The target is an Hpt domain-containing protein from Paracoccaceae, with the sequence: MTARICDQMQLDALLSLGGRALSDQFVADLARCETHFIEALGVASTDKRQGLELARRALHELRGIALTVGATSLSRQCAKAEALCDLGHLQDVVEARAEILATCDALTKLIRDYPEGTSL

The starting design is a 63-residue minibinder: MEELKKKFSELIRALKEAGNPEGAEAAEKLADVFFENFDEDNVDYAIKVIDRILEIVEKKAKQ

A model of the two together, with the target as the first chain:
């Protein structure tokens, strides 16, 4: 279950060291990147080139967060979508949106609900 | 990548000096994973996170 969303050992190490302050930072950063991605696709409806560039940047940053916390599925989804942005394949990026948002929301919930009982 | 390596070395040292060997072990395991998964293109967020952890650890040790 956790391997599908996040590497529990990696996330546990981070949150054991950084506590609530760090988990709150992850949640905020994920929400910000998700919002930027959604807004970028809105821009793409009227300016395809600019919208795809903004989406690519949001996806790149989201992938960086995903790799850091051990969210392998989100990382792969973001990398694939980033490549589609580079190719100009807007409709394919739009079709990937639902999966990326669902995975991002699941990761956010996992981090928000993560137990803090063994703070190091 | 050299910056990330330096940050992990600093973090591990700080945890050992604070008498937290469990934390130092966690940091060592985390470093192994990060160096397997990152390259120069996507390491910036990871560096920011390790810096934040180091700040937290150093603040706690000042007490």
């Amino acid at each position: 279950m956790t391997a599908r969303i996040c590497d529990q050992m990696q996330l546990d190490a981070l949150l054991s060291l950084g506590g609530r302050a760090l988990s709150d930072q992850f949640v905020a950063d994920l929400a910000r990147c998700e919002t930027h991605f959604i807004e970028a696709l809105g821009v793409a409806s009227t300016d395809k080139r600019q919208g795809l560039e903004l989406a690519r940047r949001a996806l790149h940053e989201l992938r960086g967060i995903a790799l850091t916390v051990g969210a392998t599925s989100l990382s792969r989804q973001c990398a694939k979508a980033e490549a589609l942005c580079d190719l100009g394949h807007l409709q394919d990026v739009v079709e990937a949106r639902a999966e990326i948002l669902a995975t991002c929301d699941a990761l956010t919930k996992l981090i928000r609900d993560y137990p803090e009982g063994t703070s190091l | 990548m050299e910056e990330l390596k330096k940050k992990f070395s600093e973090l591990i040292r700080a945890l050992k000096e604070a008498g937290n060997p469990e934390g130092a072990e966690a940091a060592e395991k985390l470093a192994d994973v990060f160096f397997e998964n990152f390259d120069e293109d996507n390491v910036d967020y990871a560096i920011k996170v390790i810096d934040r952890i180091l700040e937290i650890v150093e603040k706690k040790a000042k007490q």

The site is a largely helical surface where target L14, L17, L22, F26, I65, L67 and T68 offer nonpolar contact, alongside polar Q10, D29 and H60. The binder meets it mainly through helices 2 and 3 and the loop between them. All structures and binding changes are computational predictions, unconfirmed by measurement. Each step mutates the best design so far, called the parent, and is compared with it.

Step 1 makes L11E in binder helix 1, where the leucine has no stable target contact. Predicted binding is far worse than the parent's. The glutamate makes no stable contact either, but binder L15 loses target L17, and binder A26, F34 and N37 gain contacts with target L17, L14 and Q10, respectively. L11 may support the binder's core, where a charge would disturb helix packing. The parent stays.

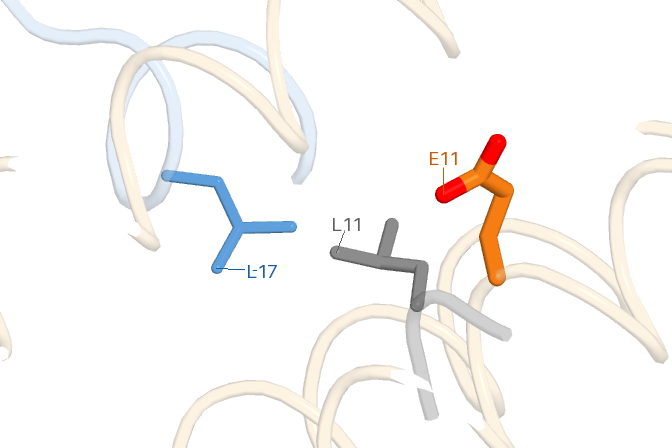
L11E near target L17, with the old side chain in gray, the new one in orange and target residues in blue. The close-ups each come from a single predicted structure, whose polar contacts are dashed; the description keeps to bonds found in a majority of the models.

Step 2 combines A26K and E28K in helix 2 with K48R in helix 3. Binder A26 grazes target A13 and L120, E28 has no lasting contact, and K48 grazes target Q25 and D29. The modelled hold is neither tighter nor looser. Binder K26 hydrogen-bonds to target S16, R48 forms a salt bridge with target E61, and K28 stays free. Such polar links may only repay the cost of displacing water. The mutations are not kept.

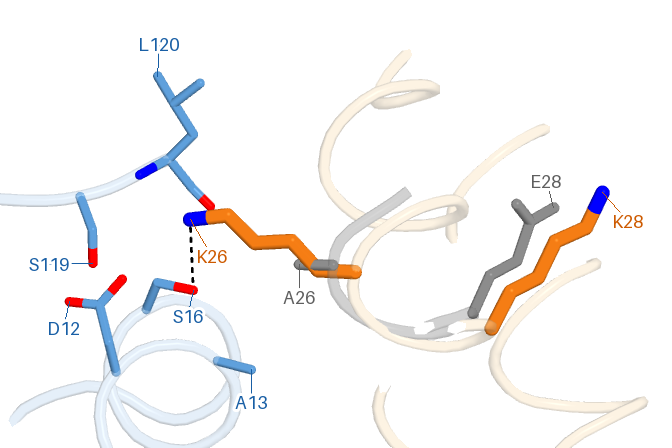
A26K and E28K with target D12, A13, S16, S119 and L120.

Step 3 introduces E3L in helix 1 and A46P and V57T in helix 3. Of the old residues, only A46 reaches the target, lightly touching T68. With these mutations, binding is expected to be better. The proline keeps that light contact, and L3 and T57 make none. Binder K48 gains a salt bridge with target D29, though close to the like-charged target R32, while binder N42 eases off target L67. Proline may stiffen the start of helix 3, but no mutation can be credited individually. This design becomes the parent.

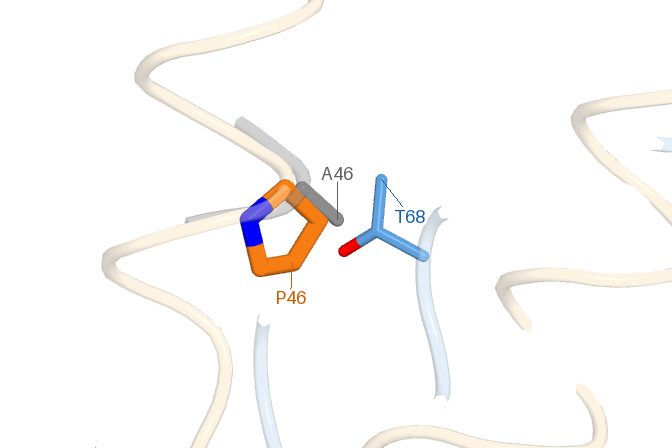
A46P beside target T68.

Step 4 makes F38L in the loop after helix 2, where the phenylalanine rests on target L67 and T68. The mutation leaves the binder about as sticky in the model. Leucine keeps only L67, while binder D39 pairs with target R63 and binder N42 engages target H60. A smaller hydrophobic residue seems adequate here, perhaps helped by these loop contacts. The parent retains F38.

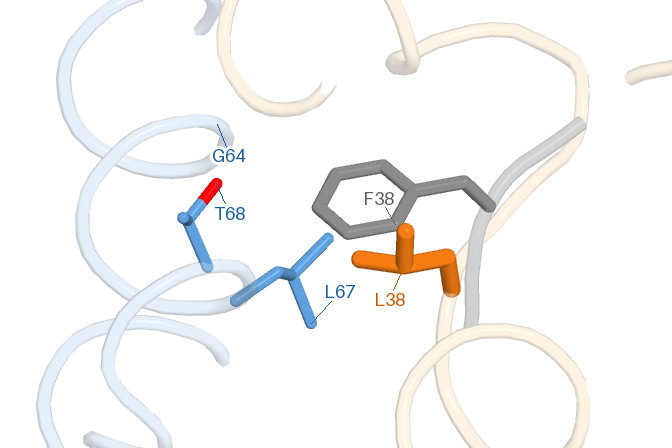
F38L with target G64, L67 and T68.

Step 5 changes helix 3 with Y45R, K48A and V49E. Binder Y45 lies against target F26, D29, G64, I65 and T68 and hydrogen-bonds to D29. Binder K48 pairs with that same aspartate, and V49 contacts target L22, F26 and T68. According to the structural model, binding decreases sharply. No reliable bound arrangement emerges, so new contacts cannot be assigned. Putting charges on a largely nonpolar patch while removing a salt bridge is a plausible cause, and the set is discarded.

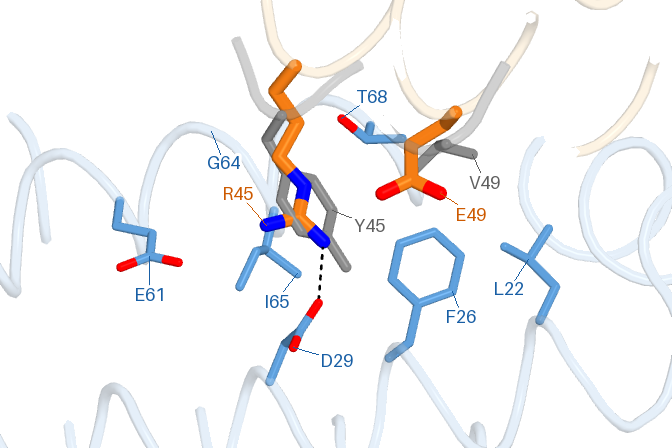
Y45R and V49E with target residues including L22, F26, D29, I65 and T68.

Step 6 alters the binder's loops with N20E, D41Y and N42A. N20 brushes target L120, D41 makes a backbone hydrogen bond to target H60, and N42 brushes target H60, R63 and L67. The predicted interface is much worse than the parent's. Binder E20 loses its contact, Y41 keeps the backbone bond, and A42 remains marginal. Aspartate and asparagine often stabilize turns, so loop shape may suffer, but the contacts alone do not explain the loss. The parent is unchanged.

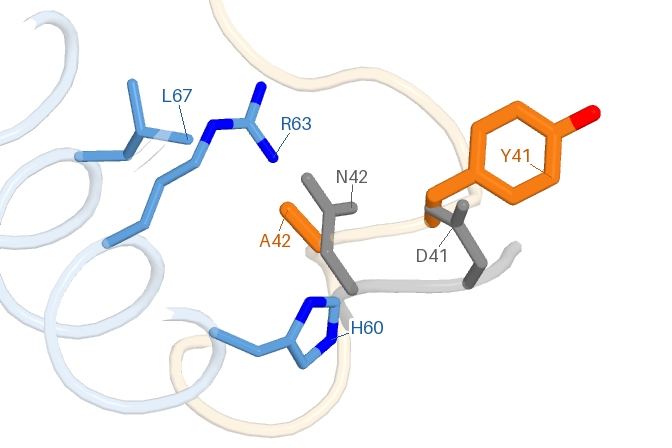
N42A and D41Y with target H60, R63 and L67.

Step 7 makes N20Q, L30V and N42V. Both asparagines touch the target only lightly, while L30 in helix 2 sits against target A13 and L14. The computed grip is far looser. Binder V30 keeps both partners and V42 meets target H60 and G64, but Q20 makes no stable contact and binder F38 leaves target L67 and T68. Valine is shorter than leucine and less suited to a helix, and it may also reshape the loop, so the cause is unresolved. None is kept.

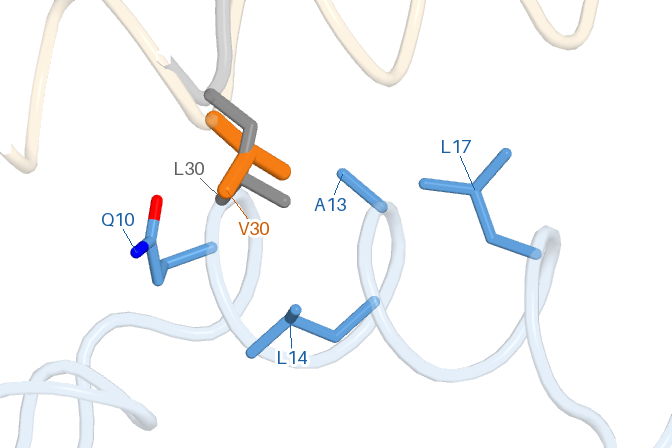
L30V with target Q10, A13, L14 and L17.

Step 8 combines F34V and N37K in helix 2 with Y45G. Binder F34 contacts target T68, N37 skims target L67, and Y45 spans the patch around target F26 and I65. Binding is expected to be much poorer. Binder G45 merely skims target T68, V34 skims target Q10, and F38 loses its packing. Binder K37 gains a salt bridge with target D7 and a hydrogen bond to Q10, but these apparently cannot replace the lost aromatic surface. The parent stands.

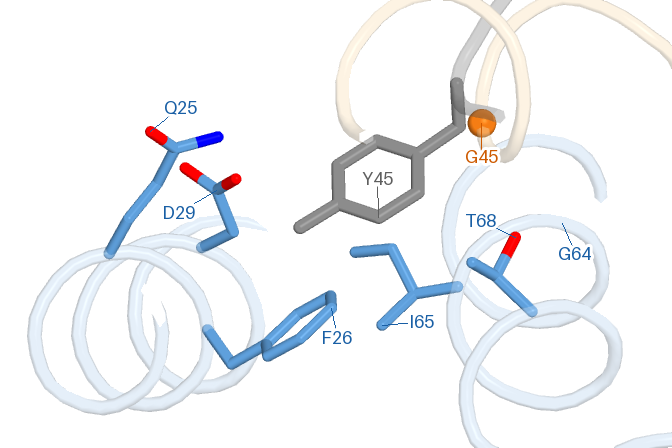
Y45G with target residues including F26, D29, G64, I65 and T68.

Step 9 makes P46L, K48Y and R52L in helix 3. Binder P46 grazes target T68, K48 pairs with target D29, and R52 lies along target L22 and Q25. The model renders this binder less sticky. L46 still only grazes, while Y48 and L52 both settle on target Q25, the tyrosine with a hydrogen bond. The salt bridge disappears, and binder F38 and V49 lose target T68. The added hydrophobic bulk seems poorly matched to this polar edge, and the set is dropped.

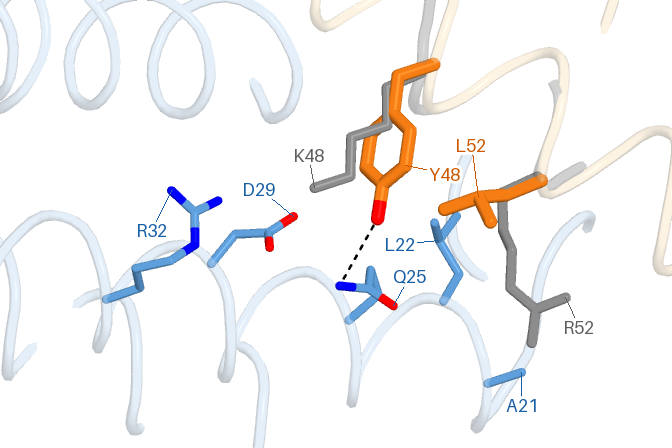
K48Y and R52L with target A21, L22, Q25, D29 and R32.

Step 10 introduces N42Q, P46S and K48S, replacing light contacts around target H60 and T68 and the salt bridge to target D29. According to the model, binding decreases. Binder Q42 hydrogen-bonds to target H60 and the G64 backbone, and S46 hydrogen-bonds to target T68. However, binder S48 makes no stable contact and F38 loses T68. As in step 9, both P46 and K48 are gone, and either loss could outweigh the new bonds. The parent remains.

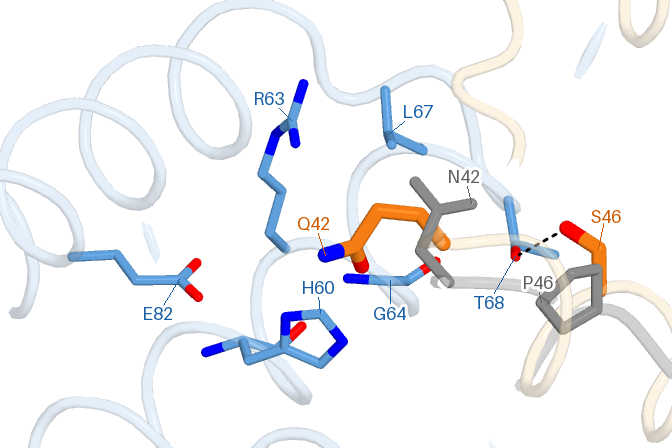
N42Q and P46S with target residues including H60, R63, G64, L67 and T68.

Step 11 makes K29F in helix 2, where the lysine has no lasting target contact. The predicted interface is better than the parent's. The phenylalanine lies against target M9 and A13, probably extending the nonpolar contact beside binder L30. Because it is the only mutation, the gain can be assigned to it, and this design becomes the parent.

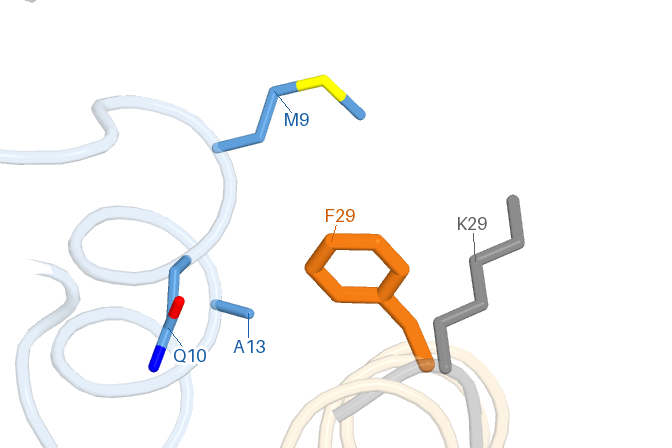
K29F with target M9, Q10 and A13.

Step 12 makes A27R in helix 2, where the alanine just reaches target L17. The modelled hold is far looser. Arginine touches L17 no more firmly, and binder N20 loses the packing and hydrogen bond it makes with target L120 in the parent. A long, charged side chain may not fit here without displacing the nearby loop. A27 is retained.

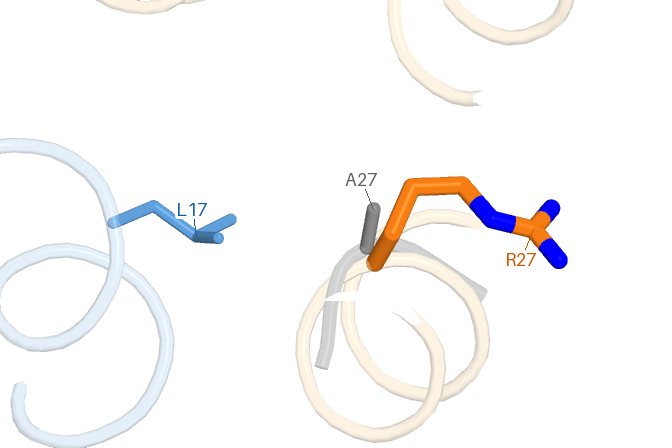
A27R beside target L17.

Step 13 makes K62A at the end of helix 3, where the lysine has no stable target contact. Binding is expected to be comparable. Alanine makes no contact either, consistent with a position outside the interface. The parent stays.

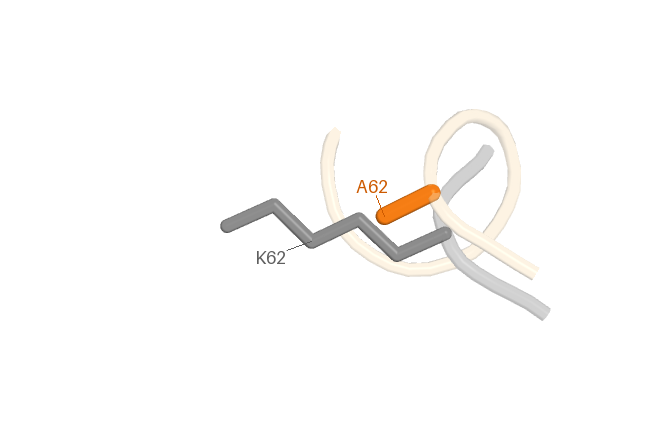
K62A, with no target residue close enough to be drawn.

Step 14 combines L30F, V49I and K60T. Binder L30 contacts target A13 and L14, V49 contacts target L22, F26 and T68, and K60 hydrogen-bonds to target S119 and the L120 backbone. The model makes the binder much less sticky. Binder I49 keeps the valine's partners, but T60 loses its bonds and F30 trades target A13 for Q10 and T68. Binder F29 also loses target A13, and N20 loses target L120. Crowding by F30 and release of the target's tail are both possible causes. The set is discarded.

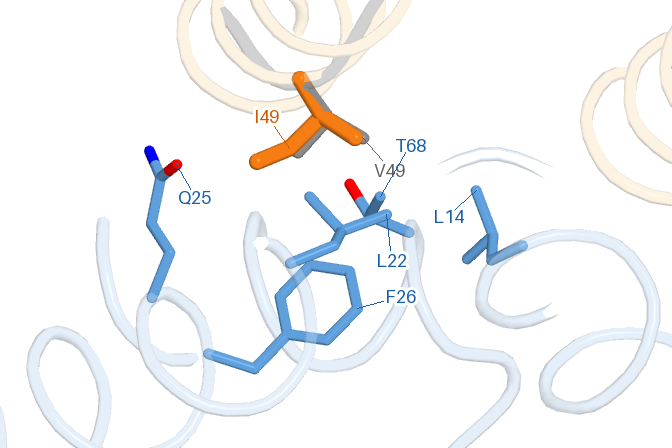
V49I with target L14, L22, Q25, F26 and T68.

Step 15 makes E25A in helix 2, where the glutamate has no persistent target contact. According to the model, binding is essentially unaffected. The alanine also stays clear of the target, suggesting that this charge contributes little. The parent keeps E25.

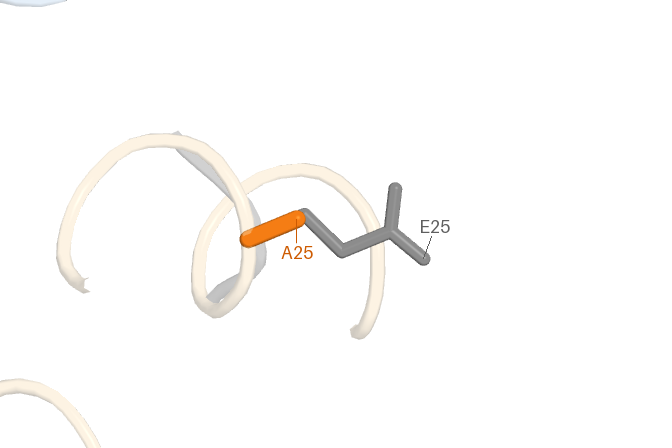
E25A, with no target residue near enough to be shown.

Step 16 makes L15Y in helix 1 and A27K and L30I in helix 2. Binder L15 rests on target L17, A27 grazes it, and L30 contacts target A13 and L14. Predicted binding is far worse than the parent's. Y15 and K27 keep similar contacts, but I30 loses target L14 and binder N20 again loses target L120. The resemblance to step 12 suggests trouble with a long cation at position 27, although the other mutations may contribute. None is carried forward.

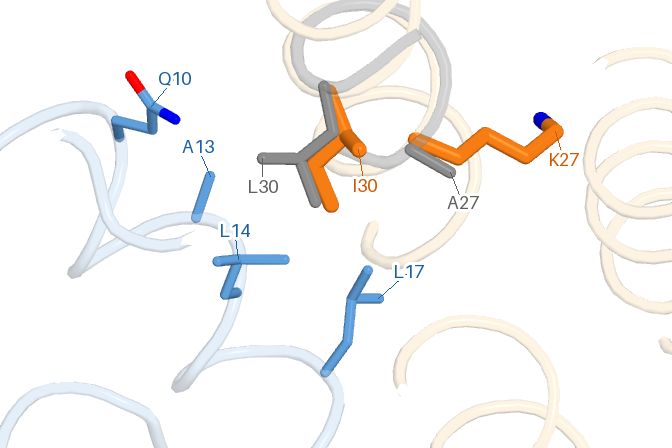
L30I and A27K with target Q10, A13, L14 and L17.

Step 17 makes L30F alone, replacing the leucine that contacts target A13 and L14. The computed grip is far looser. The ring reaches target Q10, L14 and T68, while binder F29 loses target A13 and N20 loses target L120. The larger side chain probably shifts helix 2 on the target. This mutation could account for the loss in step 14, leaving V49I and K60T unjudged. The parent is retained.

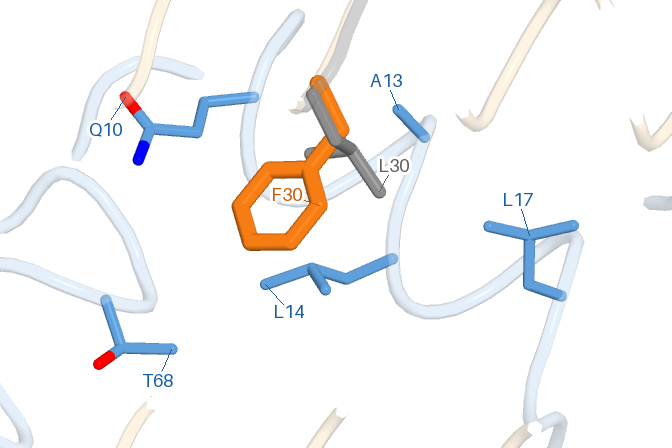
L30F with target Q10, A13, L14, L17 and T68.

The best design is that of step 11, carrying E3L, K29F, A46P and V57T. It has a confidently modelled interface and is predicted to bind far better than the starting design: MELLKKKFSELIRALKEAGNPEGAEAAEFLADVFFENFDEDNVDYPIKVIDRILEITEKKAKQ

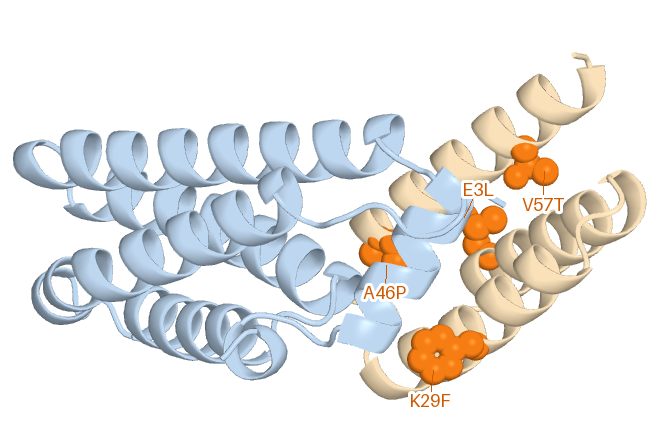
The final complex, with the target in pale blue, the binder in pale orange and side chains that differ from the start as orange spheres.

For this target, the predictions favor closely fitted nonpolar contact with a few polar links. On binder helix 3, Y45 and V49 cover the patch around target F26, with Y45 and K48 engaging target D29, although these positions were changed only in combinations. On helix 2, the predictions favor an aromatic F29 against target M9 and A13, leucine at 30 against target A13 and L14, and a small residue at 27. Binder L15, A26 and I53 cover target L17, while N20 and K60 hold the target's tail. Position 38 accepts phenylalanine or leucine against target L67, and positions 25 and 62 tolerate alanine.

The predictions disfavor a charge at binder position 11, a long cation at 27 and phenylalanine at 30. They also disfavor, less separably, the combinations that remove Y45, replace both P46 and K48, place valine or isoleucine at 30, or change loop residues N20 and N42 together. Additional hydrogen bonds and salt bridges bring no predicted advantage in the designs that also give up existing packing.